An antibody Fv against a Vibrio acyl-CoA synthetase

The target is an acyl-CoA synthetase from Vibrio, possibly a single domain of it, with this sequence: MNALSLIVTGLALSSTLSYASSFKEATTHQRAQFVTDSVSSEAKAEDLANKFVAEMYEKDSLALSQKLPTRHRRADKRTFEITSTSVHYKTELRHGGVPAVQGVIDVKYTYTYRAKK

The binder is an antibody Fv with a heavy chain (HC) and a light chain (LC), which starts as: VH: QVQLVQSGAEVKKPGSSVKVSCKASGGSFRNSIISWVRQAPGQGLEWMGGILVEFKAPNYAQKFQGRVTITADESTSTAYMELSSLRSEDTAVYYCARQPLPNFHDEPPPNRGLDIWGQGTTVTVSS VL: QSALTQPASVSASPGQSITISCTGTSSDSGFLSRVSWYQQHPGKAPKLLIFDVDNRASGVSHRFSGSKSGNTASLTISGLQAEDEADYYCSSRRSPFRAVFGTGTKVTVL

Structure prediction before any mutation:
């Protein structure tokens, strides 16, 4: 895997509550962003991004919880799930106009956690 | 209306391969997962694998790893499942089924499971 | 490869209610939070009834409902009718799209 950066874009939560003793179960909706290595063309950046997405979609919930930000103390790491993914590309010019292209991968995901009543 | 139409029944000899097609119409092919599920006579449903169409990212059940290849062709809105080294126990009905994925820009969606199924393709493996 | 156990068969008379269980072999509560239920009539493809434990698919009768408690998901069919005679499968996923199907339950309407 060649994606080296994590950019966390914490988002507003949409929660589903369940009732229990001193805690209630809730679902949260989150976003995270990843950036590929810089490469010389958009086609190469696309190959890197597609590989990263494929690897993310192979992961079970626990593995996802190790890759995706957890924002709650009582998050159930066995409930992490990717809901959608988007990729776009950015180009910077270096050393007198030499292009450097990166894939920017946005991931939406959910997990459940136990919230205090 | 969203439909999945599969290729016709096949009779195969042991050791050969079969490739089943699954053509989608209506709805977004690109924003979906196409899964392949088989059912041997008198048996339950068995997930074989699937493909994240937009990213051409297949995922296979461990039991079929090395024997199954799942692909998708966006230009024809068709997914394919190829199973090699066929044995008599591979005799089954093979289904394709769709799980829609939301547009990234949309609100968090309900995950609808496998909401559309093809009609099934009977594959018979016999001497 | 099935991690979801269902009773082999359930039967009842028309008008009665039945409940089909779907029990995980692990205490993975996240796994059971993604349970779907499918109905399959003989010779036909499966049809999605319930997704994400308790959400009815479009066009599915309110006689079908789903629930979860601990390590068990349940499908309830109230007001049993002759057309409900079919096989029923629960399913869940271990990752974004890797599915596991239950062992299946044959429902007989007496």
């Amino acid at each position: 895997m060649n994606a080296l950066s994590l950019i966390v874009t914490g988002l507003a939560l949409s929660s589903t509550l369940s009732y229990a003793s001193s805690f209630k179960e809730a679902t949260t909706h989150q976003r995270a962003q990843f950036v590929t290595d810089s490469v010389s063309s958009e086609a190469k950046a696309e190959d890197l991004a597609n590989k990263f997405v494929a690897e993310m979609y192979e992961k079970d919930s626990l593995a996802l919880s190790q890759k995706l930000p957890t924002r709650h103390r009582r998050a159930d790491k066995r409930t992490f799930e990717i809901t959608s993914t988007s990729v776009h590309y950015k180009t910077e010019l270096r050393h007198g106009g030499v292009p450097a292209v990166q894939g920017v991968i946005d991931v939406k995901y959910t997990y459940t956690y136990r919230a205090k009543k | 209306q969203v439909q999945l139409v599969q290729s016709g029944a096949e009779v195969k000899k042991p050791g050969s391969s079969v490739k089943v097609s699954c053509k989608a119409s209506g709805g977004s092919f690109r924003n979906s997962i196409i899964s392949w599920v088989r059912q041997a006579p008198g048996q339950g449903l068995e997930w074989m694998g699937g493909i994240l169409v937009e990213f051409k990212a297949p995922n296979y059940a461990q039991k079929f790893q090395g024997r199954v290849t799942i692909t998708a062709d966006e230009s024809t809105s068709t997914a394919y499942m190829e199973l090699s080294s066929l044995r008599s126990e591979d005799t089954a009905v093979y289904y394709c089924a769709r799980q829609p994925l939301p547009n990234f820009h949309d609100e968090p969606p309900p995950n609808r499971g496998l909401d559309i199924w093809g009609q099934g393709t009977t594959v018979t493996v016999s001497s | 490869q099935s991690a979801l156990t269902q009773p082999a068969s359930v039967s009842a008379s028309p008008g009665q209610s039945i409940t089909i269980s779907c029990t995980g072999t692990s205490s993975d509560s996240g796994f059971l939070s993604r349970v779907s239920w499918y109905q399959q009539h003989p010779g036909k493809a499966p049809k999605l009834l319930i997704f994400d434990v308790d959400n009815r698919a479009s066009g599915v009768s309110h006689r079908f409902s789903g629930s979860k408690s601990g390590n068990t998901a349940s499908l309830t069919i109230s007001g049993l009718q002759a057309e409900d005679e079919a096989d029923y499968y629960c399913s869940s996923r271990r990752s974004p799209f890797r599915a596991v199907f239950g062992t299946g339950t044959k429902v007989t309407v007496l």

The site spans helices and strands. It includes a helical patch around V53, A54 and Y57, a stretch from R78 through E81 to V87, and a strand carrying D106, V107 and K108. Binder residues are marked HC or LC and target residues are unmarked, with numbering sequential along each chain. All structures and effects described here are a model's predictions, plausible but untested by experiment. Each round is compared with the reference, the best design so far.

Round 1. The replacements are F to A at HC position 104 and S to H at LC position 27, and predicted affinity is far lower. In the reference, HC F104 lies against R31, S84 to S86 and D106 to K108, while the LC S27 backbone hydrogen-bonds to R78. The variant cannot be placed reliably. Loss of the ring is a likely cause, though the two replacements are not separated.

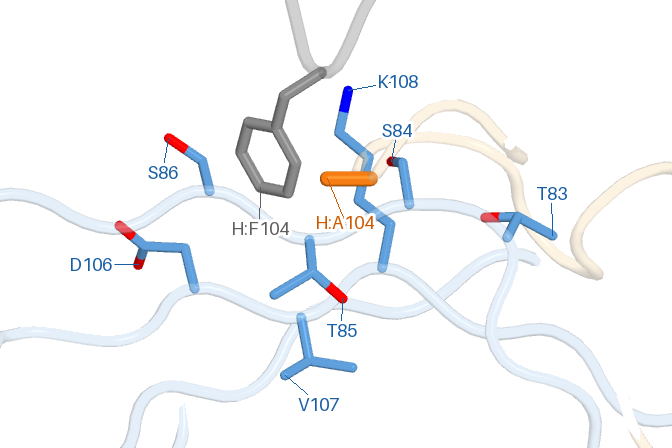
F to A at HC position 104, overlaid on the reference pose near T85 and K108, with the old side chain gray, the new one orange and the target blue. Each close-up shows one of several predicted models, with close polar atoms joined by dashes; the discussion ignores those that don't recur across predictions.

Round 2. With F to N at HC position 104 and S to A at LC position 29, the Fv is predicted to bind much worse. No dependable binding mode emerges. LC S29 only grazes R78, so suspicion falls on HC N104, a small polar amide standing in for a broad nonpolar ring.

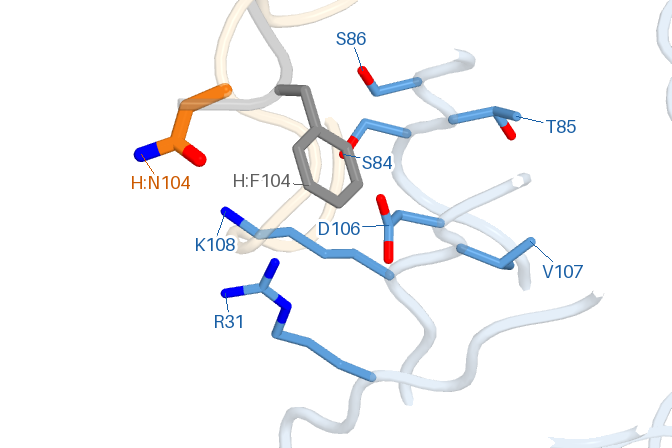
F to N at HC position 104, overlaid on the reference pose beside R31, T85 and K108.

Round 3. F to M at HC position 104 accompanies S to G at LC position 27, S to I at LC position 29 and F to Y at LC position 97. The modelled interface deteriorates sharply. Methionine is hydrophobic but flexible, and may not reproduce the flat face of the ring. The variant's placement is uncertain, however, and the LC replacements near R78 and Y57 may also contribute.

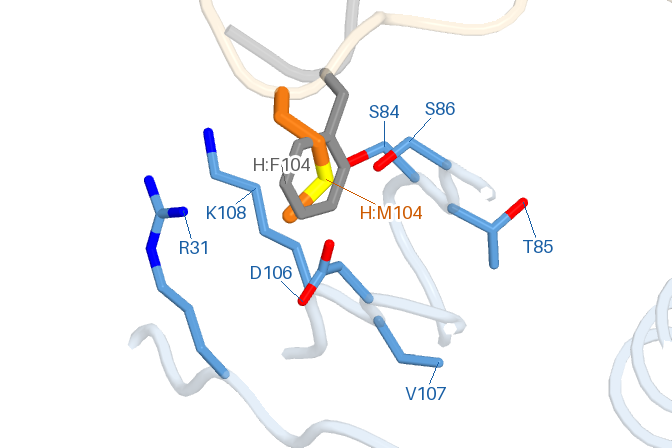
F to M at HC position 104, with R31, S84 to S86 and D106 to K108.

Round 4. P to A at HC position 108 joins G to L at LC position 30, R to K at LC position 94 and S to P at LC position 95. Predicted affinity is lower. LC L30 now rests on R78 and LC P95 on E81, but the Fv shifts, HC position 108 loses H29, and LC R34 stops packing against E81. The new contacts apparently do not repay those losses.

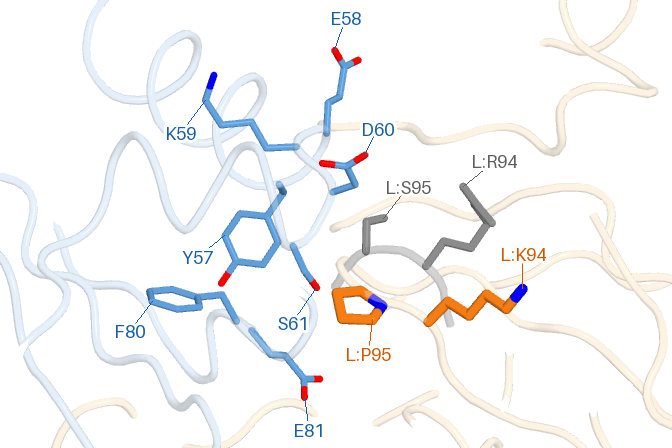
S to P at LC position 95 and R to K at LC position 94, near Y57 to S61 and E81.

Round 5. After E to Q at HC position 54 and P to E at HC position 102, the modelled interface improves. The proline only brushes T83 and S84, whereas HC E102 packs against both and hydrogen-bonds to T83, including backbone to backbone. Proline lacks an amide hydrogen, so replacing it plausibly helps the loop pair with the strand. Elsewhere, HC E107 gains a salt bridge to K108 and HC F104 leaves R31. HC position 54 has no lasting contact in either form. This variant becomes the reference.

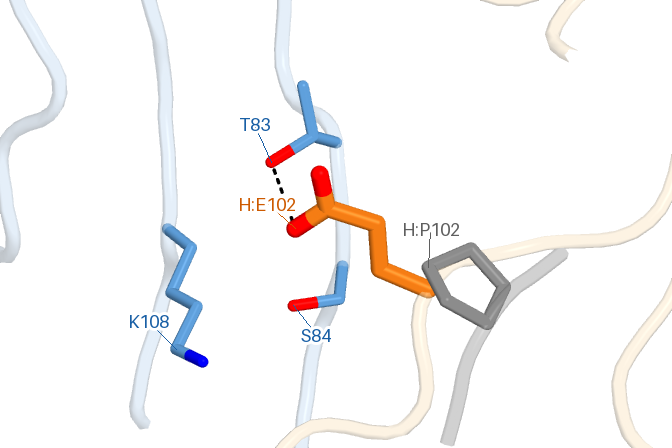
P to E at HC position 102, with T83, S84 and K108.

Round 6. A to T at HC position 57 and R to G at LC position 34 give a far lower predicted affinity. In the reference, LC R34 forms a salt bridge with E81 and hydrogen-bonds to S61 and the T79 backbone. Glycine has no side chain for this work, which may explain why the variant finds no reliable position. Threonine could also crowd A54, where HC A57 sits.

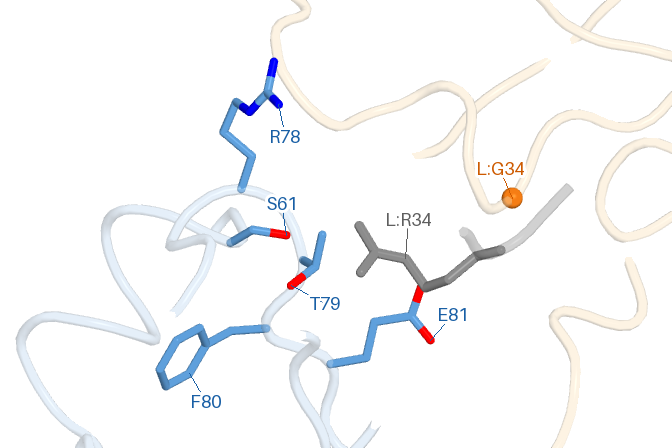
R to G at LC position 34, beside S61, T79 and E81.

Round 7. This round combines E to S at HC position 102 with S to Q at LC position 27, G to Y at LC position 30 and R to N at LC position 34. The variant is predicted to bind worse. HC S102 hardly reaches T83 and S84, suggesting that removing proline is not enough by itself. LC N34 loses the arginine's polar network, and LC Q27 the bond to R78. New packing by LC Y30 on R78 and T79 does not appear to compensate.

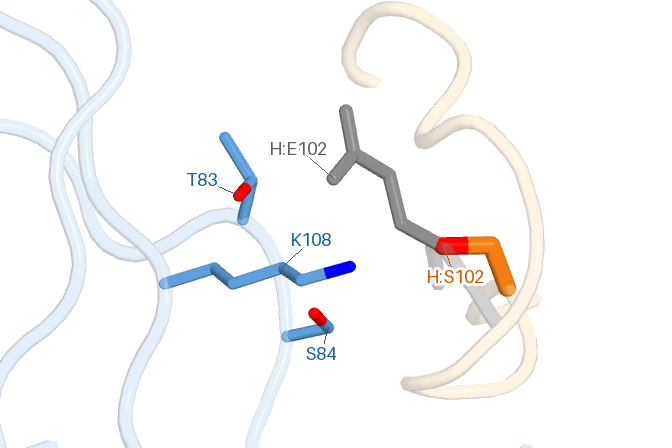
E to S at HC position 102, with T83, S84 and K108.

Round 8. With E to Q at HC position 102 and R to S at HC position 112, the modelled interface deteriorates. Glutamine keeps the packing and a hydrogen bond to T83, but the backbone pairing disappears. The missing charge may matter, as may the loss of HC R112's light contact with T83 and T110.

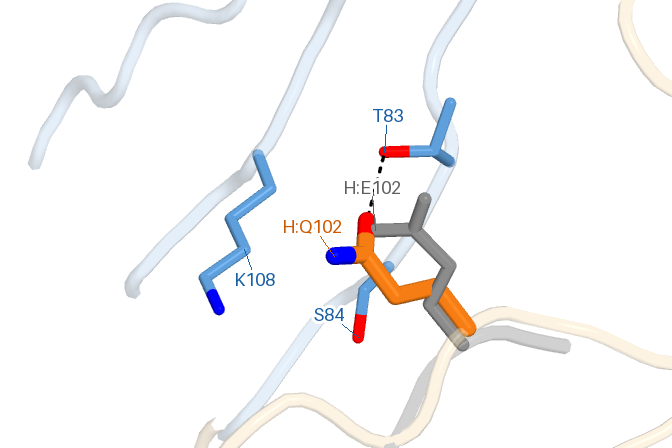
E to Q at HC position 102, with T83, S84 and K108.

Round 9. F to W at HC position 104 comes with S to N at LC position 33, R to S at LC position 94 and S to G at LC position 95. Predicted affinity is lower. Tryptophan preserves the phenylalanine's contacts, so the surface seems able to accommodate a larger ring. The new LC residues touch the target only lightly, and HC E107 loses its salt bridge to K108. No single cause stands out.

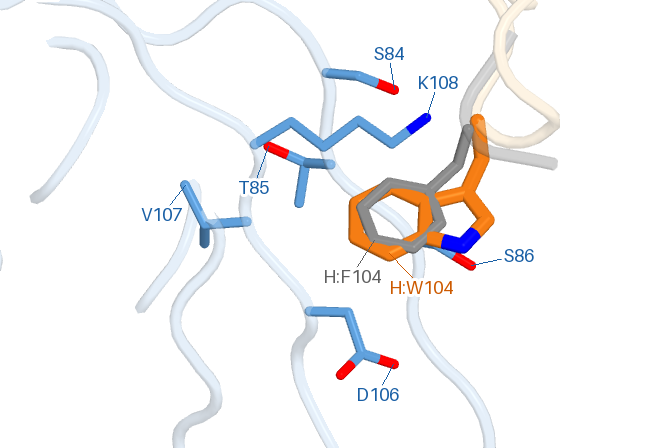
F to W at HC position 104, against S84 to S86 and D106 to K108.

Round 10. N to S at HC position 103 is combined with S to R at LC position 33, P to S at LC position 96 and F to M at LC position 97. The Fv is predicted to bind better. LC position 33, previously idle, now forms salt bridges with the acidic E25 and D76 and lies against T79 and T112. LC S96 and LC M97 both stay on Y57, and the serine also meets I82, hydrogen-bonding to its backbone. The HC S103 backbone bonds to K108. Credit cannot be divided among the replacements, and all pass into the new reference.

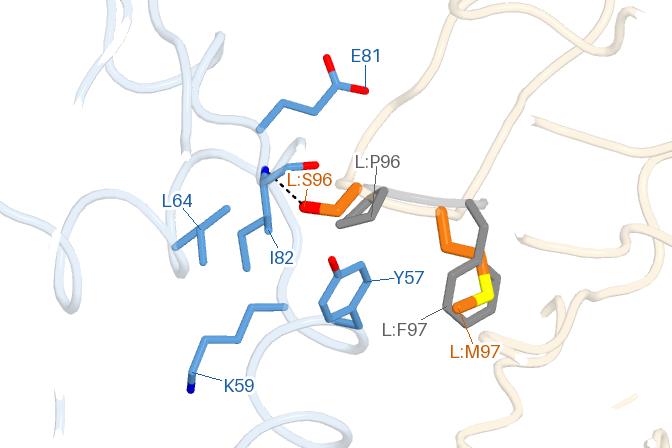
P to S at LC position 96 and F to M at LC position 97, near Y57 and I82.

Round 11. The replacements are E to P at HC position 102, R to T at LC position 33, S to Y at LC position 96 and M to L at LC position 97. The modelled interface deteriorates. Proline gives up the hydrogen bonds to T83 and S84 and a salt bridge to K108, while threonine loses E25 and D76. LC Y96 trades I82 for a backbone bond with Y57, which LC L97 only skims. HC F55 also slips off T85 and V87, and scattered gains elsewhere seem insufficient.

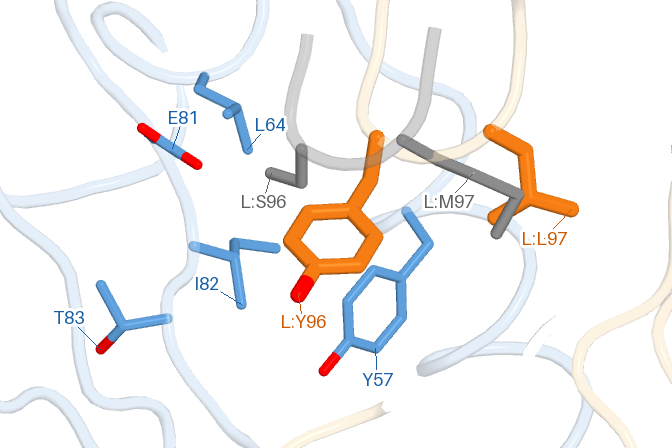
S to Y at LC position 96 and M to L at LC position 97, near Y57 and I82.

Round 12. L to D at HC position 52 and F to W at HC position 104 join R to A at LC position 33 and R to P at LC position 94. Predicted affinity is much lower, and the complex has no trustworthy arrangement. Aspartate puts a charge where leucine lies on Y57, alanine cannot form the salt bridges, and proline may disrupt backbone bonding to S61. Since tryptophan keeps its contacts in round 9, these seem the likelier causes.

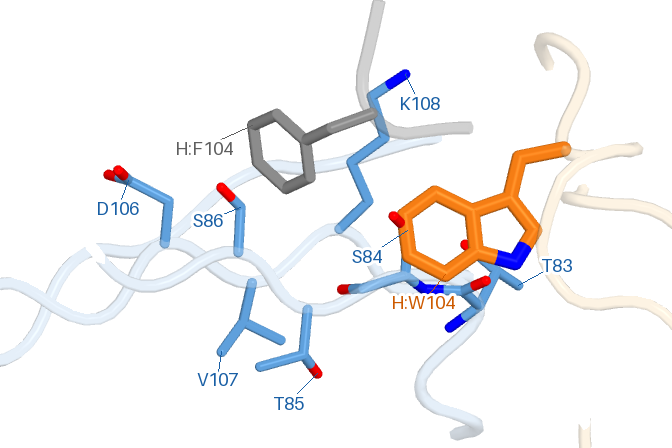
F to W at HC position 104, overlaid on the reference pose near T85 and K108.

Round 13. R to H at LC position 93 and S to R at LC position 96 leave predicted affinity essentially unchanged. LC R96 retains the contact with Y57 and the bond to the I82 backbone. LC H93 loses the salt bridge to E81, and HC E102 loses some polar contacts, including its bridge to K108. These interactions may be dispensable, or offset in ways the contacts do not show. The reference is kept.

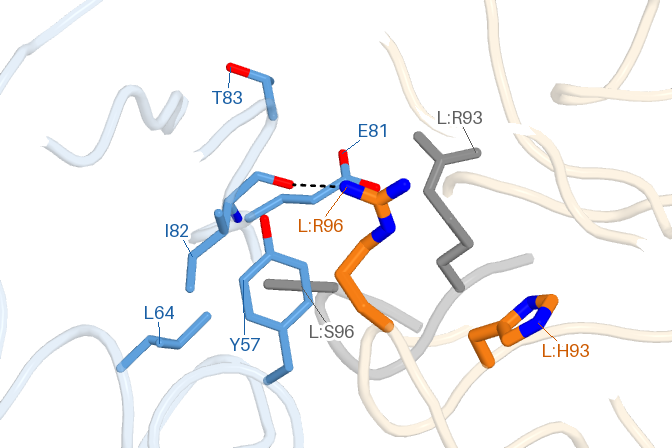
S to R at LC position 96 and R to H at LC position 93, with Y57, E81 and I82.

Round 14. With Q to L at HC position 99 and H to N at HC position 105, predicted affinity is higher. HC position 99 makes no persistent contact before or after, and HC position 105 still only grazes K108. LC R34 regains a hydrogen bond to the T79 backbone. The replaced residues' own contacts do not explain the gain, which may come indirectly through loop shape. Both replacements are kept.

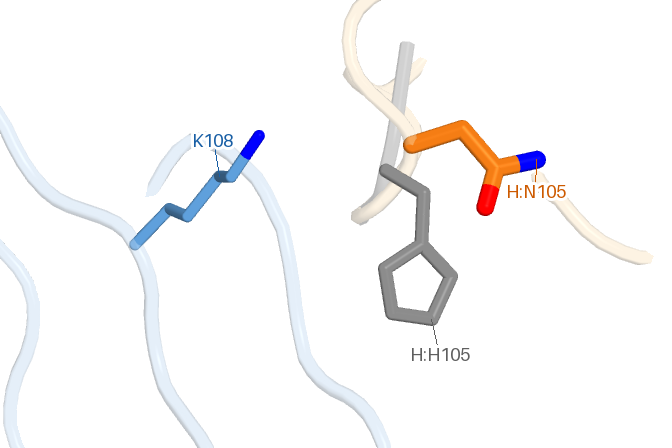
H to N at HC position 105, beside K108.

The best design carries the replacements of rounds 5, 10 and 14, and is predicted to bind far better than the start, with a confidently modelled interface. Its sequence is: VH: QVQLVQSGAEVKKPGSSVKVSCKASGGSFRNSIISWVRQAPGQGLEWMGGILVQFKAPNYAQKFQGRVTITADESTSTAYMELSSLRSEDTAVYYCARLPLESFNDEPPPNRGLDIWGQGTTVTVSS VL: QSALTQPASVSASPGQSITISCTGTSSDSGFLRRVSWYQQHPGKAPKLLIFDVDNRASGVSHRFSGSKSGNTASLTISGLQAEDEADYYCSSRRSSMRAVFGTGTKVTVL

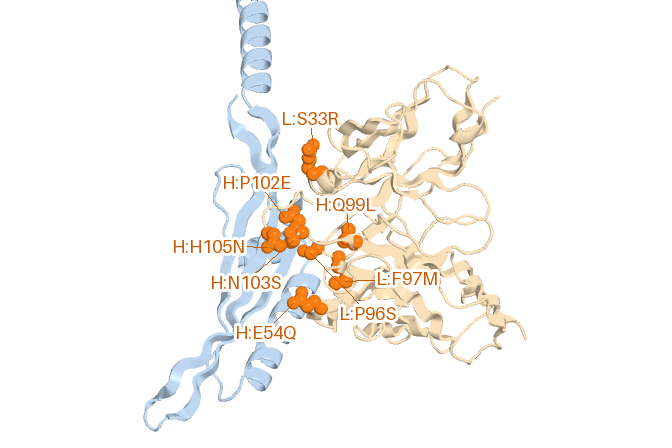
The whole final complex, with the target pale blue, the binder pale orange and side chains that differ from the start as orange spheres.

Along the target's strands, the predictions favor phenylalanine at HC position 104, lying across S84 to S86 and D106 to K108, and glutamate at HC position 102, paired with T83. Between them, HC S103 offers its backbone to K108. The acidic residues favor arginines, at LC position 33 for E25 and LC position 34 for E81. The helical patch suits nonpolar side chains, with HC L52 and LC M97 on Y57 and HC F55 on V53, while a hydrogen-bond donor at LC position 96 reaches the I82 backbone.

Because no replacement is tested alone, these preferences remain inferences. The predictions disfavor nonaromatic residues at HC position 104, short side chains at LC positions 33 and 34, a charge at HC position 52, and proline where the backbone pairs with the target, at HC position 102 and LC position 94.